The starting design was a nanobody modelled against Universal stress protein G from Alphaproteobacteria. It sat with CDR1 against a histidine-bearing loop and CDR2 against a largely nonpolar patch of helix and strand, while CDR3 and the framework held a short neighbouring helix. All the structures and outcomes described here came from computation, and none from experiment.

Target sequence: MATVKIIAAVDLHHREADACVVREAIMLAQSHEAAVELVFVIPDQQNTYVQAYIPEDMRNQVEVDARKDLEAYAGEFDWNGISCTTEVLRGVVYEKLIEHADELSARFIVIGASRPTVKDLFIGPNAARVSRFASCCVLVVRPE

Starting nanobody: EVQLVESGGGLVQAGGSLRLSCVASGIESISYIMAWYRQPPGNERDWVATIYLSVTMYADSVKGRFTVSRDNAKNTLYLQMNSLEPEDTATYYCWDSAEQIWGQGTLVTVSS

This is the structural model for those sequences.
């Protein structure tokens, strides 16, 4: 029997702020007898790499460190029998999340409502774009 | 609006230390990629150091003497400068990759 897949999008830069995303993904997975994949997308900033002196070796090390950190972060939660995997992607955040969800035939993307630089907005650009363009269900998690 | 404000510059004798700070305002958190540059008097702006998530990289002229770090909770980027030399005299600028903006700069003068 094919297991239902849930993607939980996390930002390792703000681990404490995204703990609610992971907890909601676990609860949703329990309801659907689903597996969860934690996904961190490193934004692709190719036009920045030369200006900031970011060689390929540095970019590779960032990805290696992110994979280790994401696995450690997953270990901070009680999965209560839920299958958990981790994945690090690189690219345009909302595009990579949607593409990856399509590749996995995921039923849900769980994503935090990140605040943009404008304090009056409740939904950040990535959550808004994922909600608009994903072909699967999207759960936008607000902090608190 | 997003702003970067450097501080901590000043006059110091060769061999001394300074710690520069760069505080970002108008955003909830500083970018994944941030950098320090410096502009010696009468010269072009030169790269000093970059931090990308937890990974750091330095110009050869400052390796072993300078350390870049950040405190995401305070939206602050730091540059610890040790064993300062007169050649380190420059205006130091903080740079943010996401907004592609510069701070106003802080002057460091290293005297013999």
């Amino acid at each position: 029997m094919a297991t239902v897949k849930i993607i939980a999008a996390v930002d390792l830069h703000h681990r404490e702020a995204d703990a609610c995303v992971v907890r909601e993904a676990i609860m949703l997975a329990q309801s659907h007898e689903a597996a969860v994949e934690l996904v961190f997308v490193i934004p692709d900033q190719q036009n920045t790499y030369v200006q900031a002196y970011i060689p390929e070796d540095m970019r590779n090390q960032v990805e290696v460190d992110a994979r280790k950190d994401l696995e450690a972060y997953a270990g901070e939660f009680d999965w209560n029998g839920i299958s958990c995997t981790t994945e690090v992607l690189r690219g345009v955040v909302y595009e990579k999340l949607i593409e990856h969800a399509d590749e996995l035939s995921a039923r849900f993307i769980v994503i935090g409502a990140s605040r943009p630089t404008v304090k009056d907005l409740f939904i950040g650009p990535n959550a808004a774009r994922v909600s608009r363009f994903a072909s699967c269900c999207v759960l936008v998690v607000r902090p608190e | 609006e997003v702003q970067l404000v450097e501080s901590g510059g000043g006059l110091v004798q060769a061999g001394g230390s300074l710690r520069l700070s760069c505080v970002a305002s108008g955003i909830e958190s500083i970018s994944y990629i941030m950098a320090w540059y410096r502009q010696p008097p009468g010269n072009e702006r030169d790269w000093v150091a970059t931090i990308y998530l937890s990974v750091t990289m330095y110009a050869d002229s400052v390796k072993g003497r300078f350390t870049v770090s950040r405190d995401n909770a305070k939206n602050t980027l730091y540059l610890q400068m040790n064993s300062l030399e007169p050649e380190d005299t420059a205006t130091y600028y903080c740079w943010d990759s996401a907004e592609q903006i510069w701070g106003q700069g802080t002057l460091v003068t290293v005297s013999s």

Numbering runs sequentially along each chain, without an antibody scheme. The binder's Tyr32 hydrogen-bonded to the target's Asp11, its Tyr52 lay among hydrophobic target side chains, and its Ile33 rested between them. This design was the first baseline, the best so far on which each mutant was built.

The first mutant combined T50V and S54G in CDR2. Thr50 had hydrogen-bonded to the backbone of the target's Ala52 and touched its Ile54, and Ser54 had bonded to the target's Asp65. The mutant ranked far lower and had no reliable pose. Valine keeps threonine's shape without its hydroxyl, and glycine has no side chain, so the loss of polar anchors was a plausible cause.

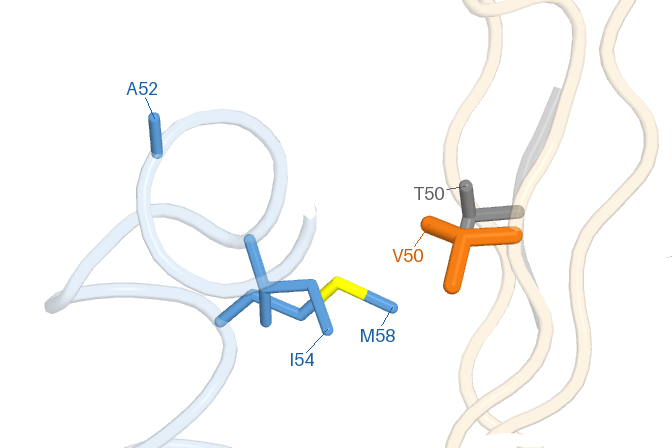
T50V near the target's Ala52, Ile54 and Met58, with the old side chain gray, the new one orange and target residues blue. Throughout, dashed lines are the polar contacts of just the one model drawn; only those that persist from model to model count as bonds in the text.

E28D and S54Y changed Glu28, which grazed the target's Arg115 and Pro116, and Ser54, the partner of its Asp65. The modelled interface deteriorated. Asp28 remained peripheral and Tyr54 bonded to the target's Asp69, but the binder's Tyr52 and Ile30 lost hydrogen bonds to Arg90 and His13. Accommodating the large ring may have disturbed the fit.

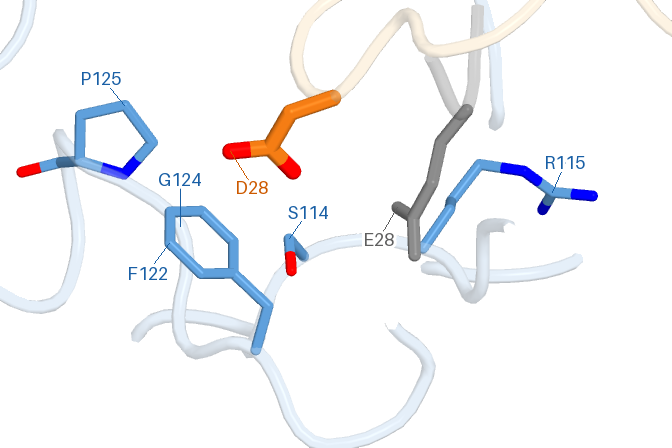
E28D near the target's Ser114, Arg115 and Pro125, with the old binder laid onto the new pose.

E28D was then joined by E99R and Q100E in CDR3, where Glu99 had no lasting contact and Gln100 brushed the target's Asn47, Thr48 and Gln51. This mutant scored below the baseline. Asp28 bonded to the target's Ser114, but the binder's Ile33 left Thr48 and Tyr49, and its Thr50 lost the bond to Ala52. A weaker hold on the short helix may have outweighed the gain.

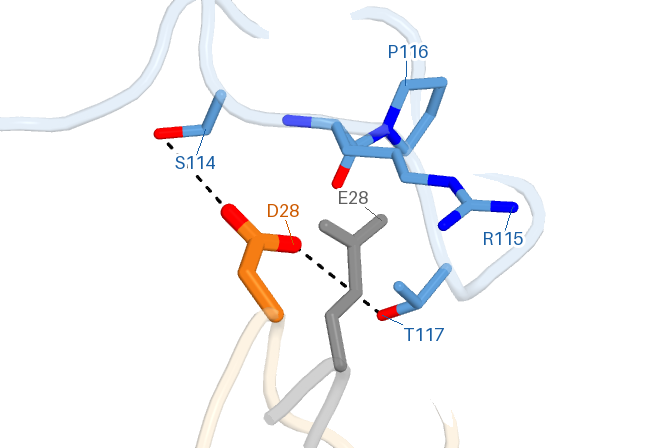
E28D beside the target's Ser114, Arg115, Pro116 and Thr117.

Y32E and I33K altered adjacent CDR1 residues. Besides bonding to Asp11, Tyr32 had lain against the target's His13, Phe40 and Pro43, while Ile33 touched its Gln45, Thr48, Tyr49 and Ile54. The pair was predicted to diminish binding greatly, and no dependable pose emerged. Charges are costly to bury against nonpolar surfaces, and the glutamate may also have been repelled by Asp11.

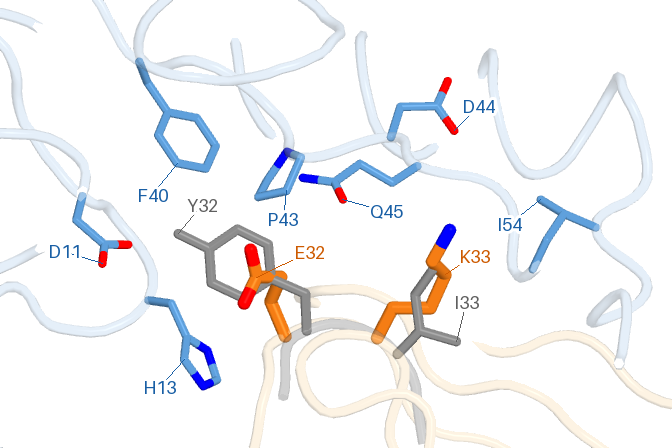
Y32E and I33K with the target's Asp11, His13, Phe40, Pro43, Gln45 and Ile54.

E28G and Y52R replaced the peripheral Glu28 and the central Tyr52, which contacted the target's Ile42, Tyr49, Ile54 and Val62 and bonded to its Arg90. The mutant ranked far lower and could not be placed with confidence. Arginine probably suited neither the hydrophobic patch nor the positive Arg90, although the glycine's share was unknown.

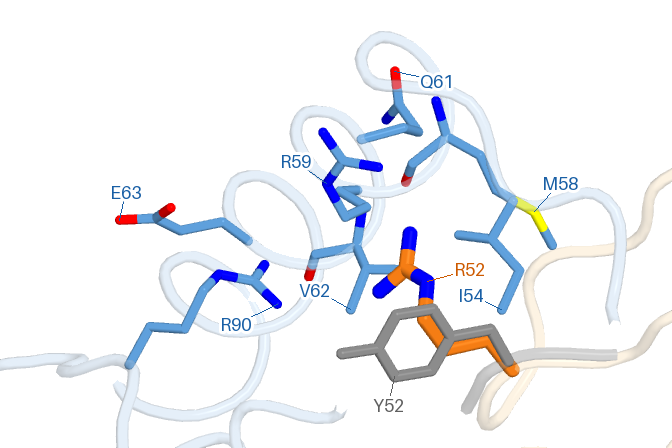
Y52R near the target's Ile54, Val62 and Arg90, with the mutant laid onto the earlier pose.

Another mutant carried I30N, Y52S and Q100L. Ile30 had bonded through its backbone to the target's His13, Tyr52 had covered the hydrophobic patch, and Gln100 had skimmed the short helix. The modelled interface deteriorated. In a shifted pose, Asn30 touched the target's His13 and His14, Leu100 met its Gln45, and Ser52 reached only Val62. The binder's Tyr32 also lost its bond to Asp11. Serine was probably too small to hold the ring's place.

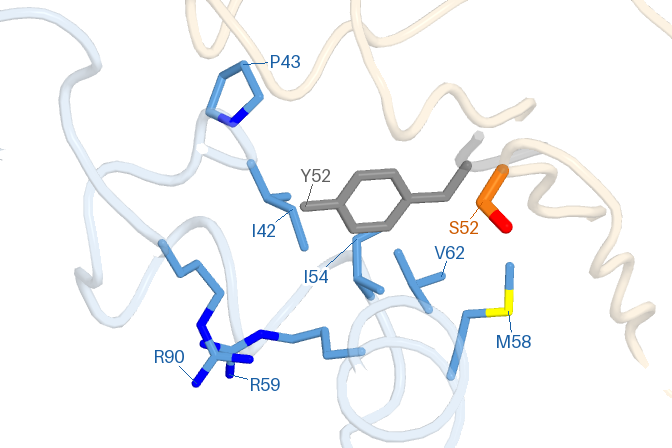
Y52S among the target's Ile42, Ile54, Val62 and Arg90.

I27E, Y52F and L53A changed Ile27, which had no regular partner, along with Tyr52 and Leu53, which rested on the target's Phe40 and Val62. The result scored below the baseline. The binder moved, bringing Glu27 to the target's Pro116 and Ala53 to its Asp65. Phe52 kept Ile54 and Val62 but had no hydroxyl for Arg90. Losing that bond and the leucine's bulk may have let CDR2 slide.

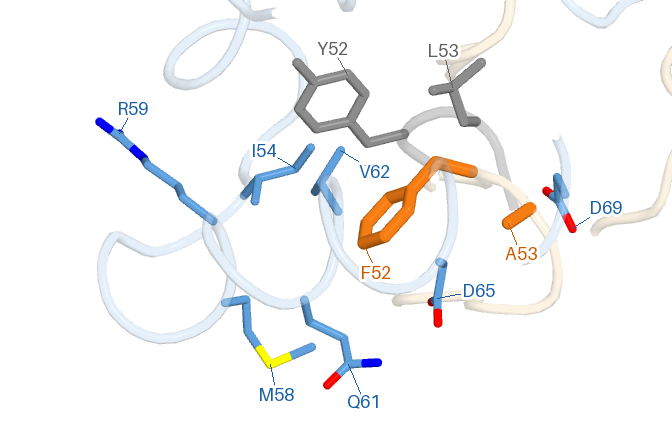
Y52F and L53A near the target's Ile54, Val62 and Asp65.

E28D, I33F and S97A came together in the next mutant. Glu28 had lain at the rim, Ile33 had met the short helix, and Ser97 had bonded to the target's Gln45 and touched its Thr48. Predicted binding fell sharply, with no trustworthy pose. A rigid ring may not have fitted the isoleucine's space, though no edit was isolated.

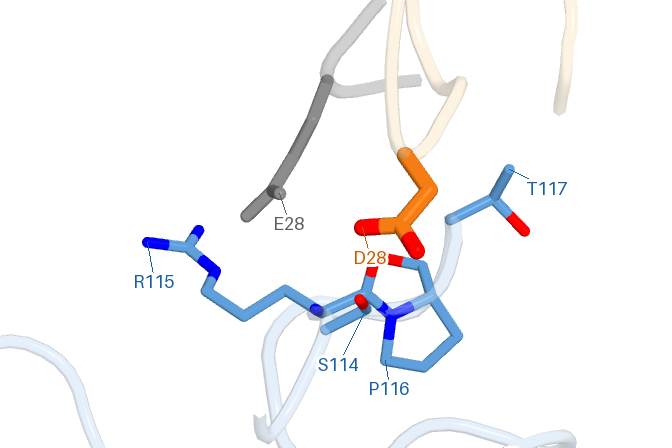
E28D near the target's Ser114, Arg115 and Thr117, with the mutant laid onto the earlier pose.

I33N and Y52I changed the two binder residues that shared the target's Tyr49 and Ile54. This mutant ranked far lower, and its placement was uncertain. Asparagine brought polarity to a nonpolar contact, while isoleucine lacked tyrosine's reach and hydroxyl, and either could have undermined the core.

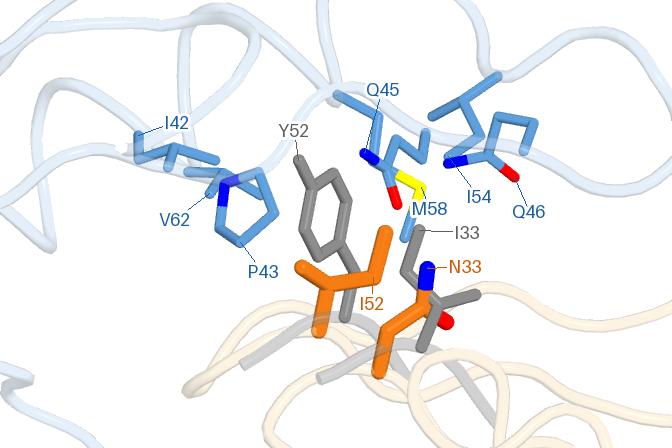
Y52I and I33N with the target's Ile42, Gln45, Ile54 and Val62.

G26P, S31G and T56I involved lightly engaged residues: Gly26 had no stable contact, Ser31 grazed the target's His13, and Thr56 grazed its Met58. The ranking was essentially unchanged, and the baseline stayed. The backbones of Gly31 and Ile30 gained bonds to the target's His13 and His14 respectively, while the binder's Ser97 lost its bond to Gln45. These small changes may have cancelled out.

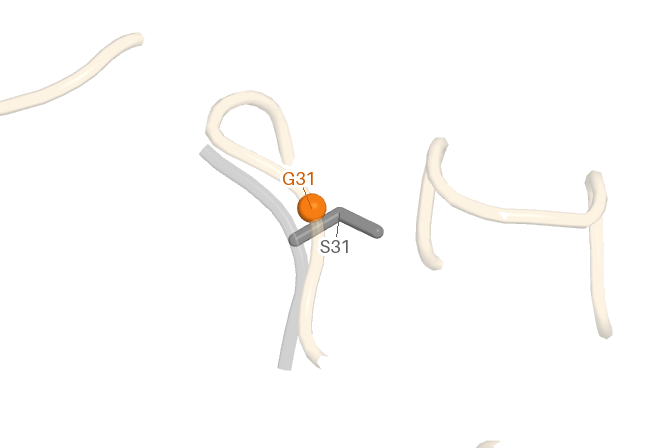
S31G, with no target residue close enough to be drawn.

Y32E, L53F and S97N replaced Tyr32 and Leu53, both on the target's Phe40, and Ser97, the partner of its Gln45. The mutant scored below the baseline. In an altered pose, Glu32 bonded to the target's His13, Phe53 touched Ile42 and Val62, and Asn97 bonded to Asn47 and the Pro43 backbone. The new bonds apparently did not repay the loss of Tyr32's ring and of Ile33's packing on the short helix.

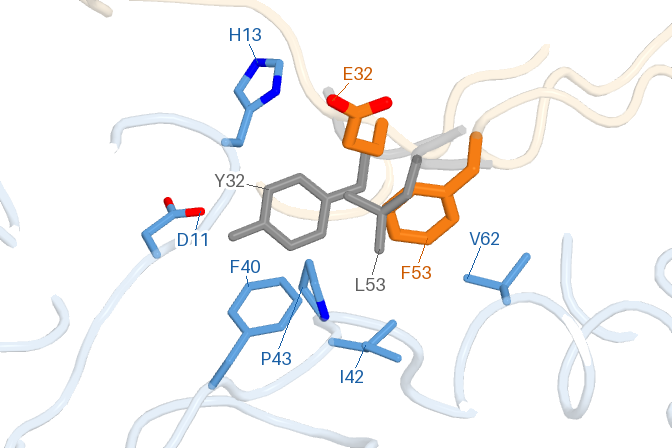
Y32E and L53F with the target's Asp11, His13, Phe40, Ile42 and Val62.

E28D was next paired with M57K. Glu28 had brushed the target's Arg115, and Met57 had lain on its Pro55 and Met58. The modelled interface improved, and this mutant became the baseline. Asp28 settled against Arg115, and Lys57 kept methionine's partners, presumably through its hydrocarbon stem. Closer contact between opposite charges may have helped, but E28D had also appeared in lower-ranking mutants and could not take sole credit.

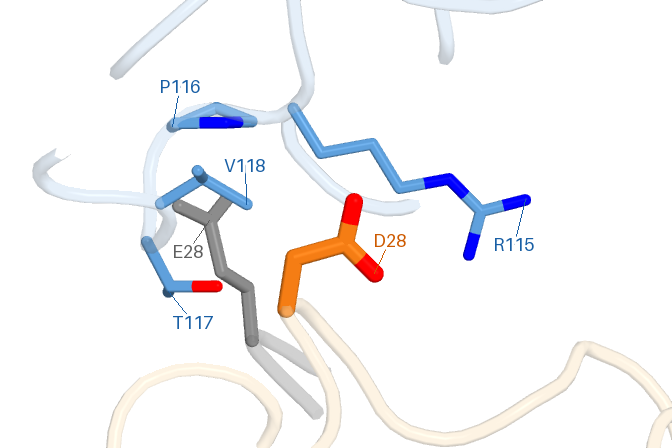
E28D beside the target's Arg115, Pro116, Thr117 and Val118.

D28E and K57M reversed those edits, accompanied by I30L. Asp28 had touched the target's Arg115, Lys57 its Pro55 and Met58, and Ile30 its His13. The mutant ranked lower. The replacements kept these partners and Glu28 added Thr117, while the binder's Ser97 lost its bond to Gln45. Such similar contacts did little to explain the drop.

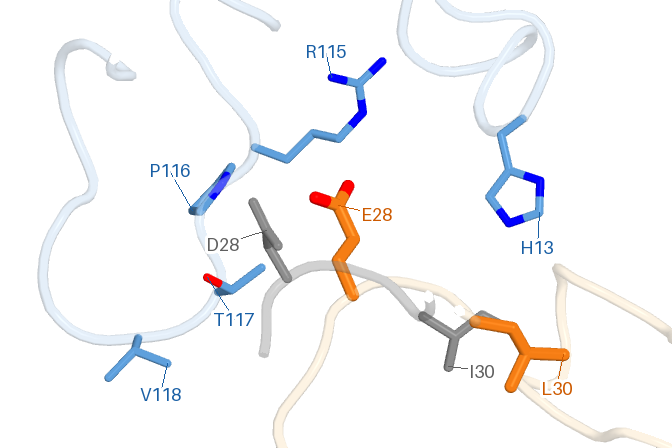
D28E and I30L with the target's His13, Arg115 and Thr117.

S29T, I33F and Y52F changed Ser29, which touched the target's His14, and the core pair Ile33 and Tyr52. They were predicted to diminish binding greatly. The pose rearranged: Thr29 lost contact, Phe33 spread to the target's Ile42 and Met58, and Phe52 moved onto His13, Phe40 and Pro43, while the binder's Tyr32 left Asp11, His13 and Phe40. Hydrophobicity alone seemed insufficient without the original shapes and polar anchors.

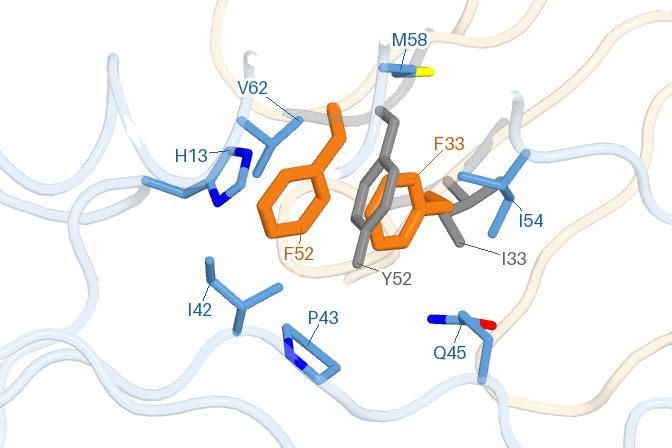
Y52F and I33F with the target's His13, Ile42, Pro43, Ile54 and Met58.

I30Q, S97A and E99R followed. Ile30 had used its backbone to bond to the target's His13, Ser97 had engaged its Gln45 and Thr48, and Glu99 had no steady partner. This mutant scored above the baseline and replaced it. Gln30 preserved the backbone bond, Ala97 kept Thr48, and the binder's Gln100 gained a bond to the target's Gln51. That bond may have helped, but with Gln45 released and Arg99 near the like-charged Arg115, the contacts explained the gain only partly.

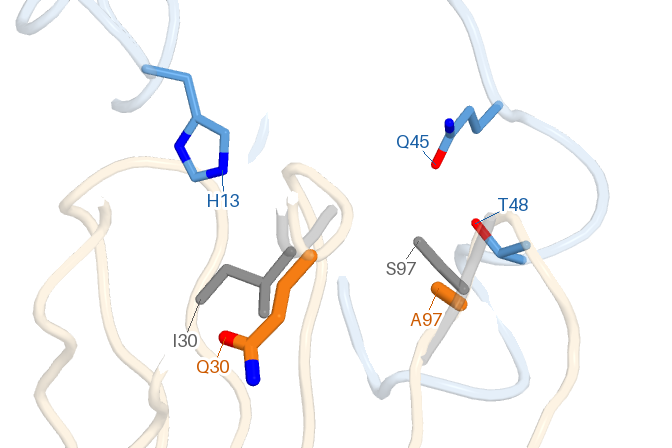
S97A and I30Q with the target's His13, Gln45 and Thr48.

I27F and V55F replaced the unengaged Ile27 and Val55, which nestled against the target's Met58, Gln61, Val62 and Asp65. The modelled interface deteriorated severely, leaving no credible pose. Valine lay close to a helix face, where a ring may have been too bulky.

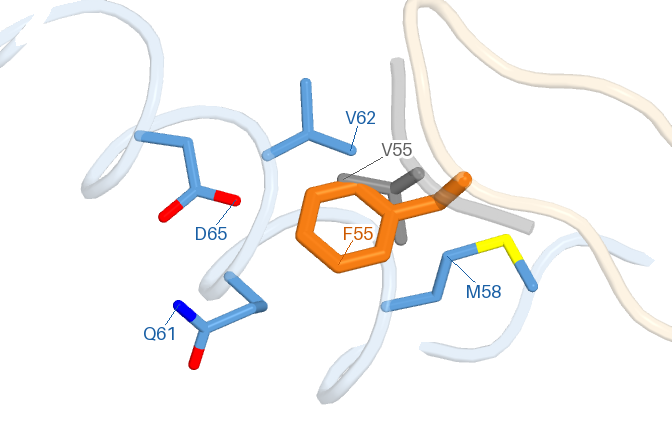
V55F against the target's Met58, Gln61, Val62 and Asp65.

I27S, S54N and Q100L changed the free Ile27, Ser54, which by now only skimmed the target's Asp65 and Asp69, and Gln100, bonded to its Gln51. The mutant ranked far lower. Ser27 and Leu100 made no lasting contacts, Asn54 stayed marginal, and the binder shifted, pulling Tyr32 from the target's Asp11, His13 and Phe40. Leucine's inability to bond to Gln51 may have contributed, though the size of the drop was not readily explained.

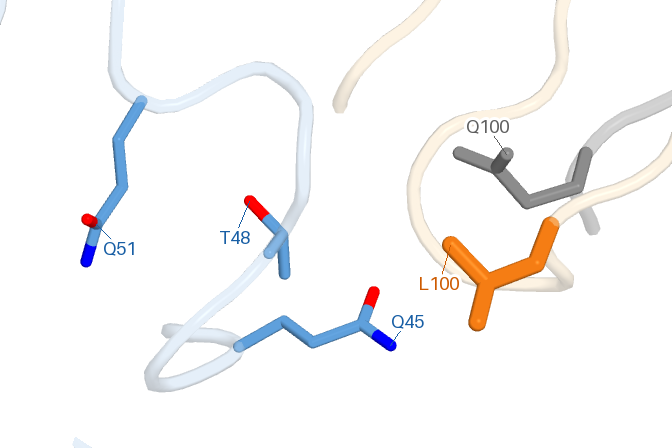
Q100L near the target's Gln45, Thr48 and Gln51.

The best design overall carried E28D, I30Q, M57K, S97A and E99R. It ranked far higher than the start, with a confidently predicted interface in which Asp28 formed a salt bridge with the target's Arg115 and a backbone hydrogen bond to its Thr117.

Final nanobody: EVQLVESGGGLVQAGGSLRLSCVASGIDSQSYIMAWYRQPPGNERDWVATIYLSVTKYADSVKGRFTVSRDNAKNTLYLQMNSLEPEDTATYYCWDAARQIWGQGTLVTVSS

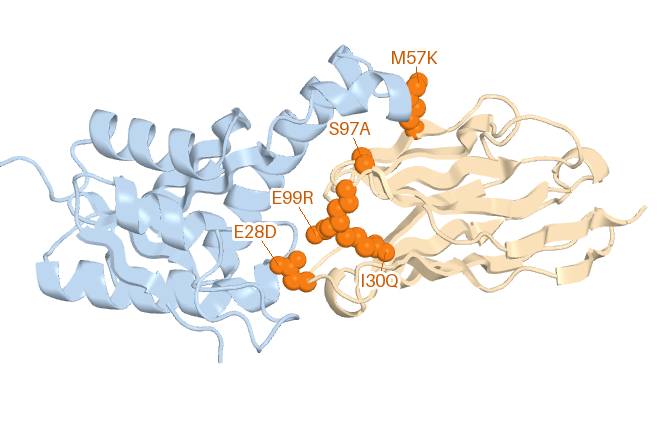
The final complex, with the target pale blue, the binder pale orange and side chains that differ from the start as orange spheres.

Although edits always came in groups, the predictions favored an intact core with adjustments at its rim. The binder's positions 32 and 52 called for tyrosine, with rings on nonpolar surface and hydroxyls available to the target's Asp11 and Arg90. Aliphatic residues of moderate size suited positions 33, 53 and 55. The best design also kept Thr50, Tyr37 and Gln100 bonded to the target's short helix, Trp47 and Trp95 packed on or beside it, Asn72 on His13, and a small serine at 54. At the rim, the predictions favored aspartate at 28 facing Arg115, together with lysine at 57, and accepted glutamine at 30, alanine at 97 and arginine at 99. They disfavored mutants that put charge into the core, added rings at 33, 53, 54 or 55, or removed the tyrosine hydroxyls, even when new contacts formed elsewhere.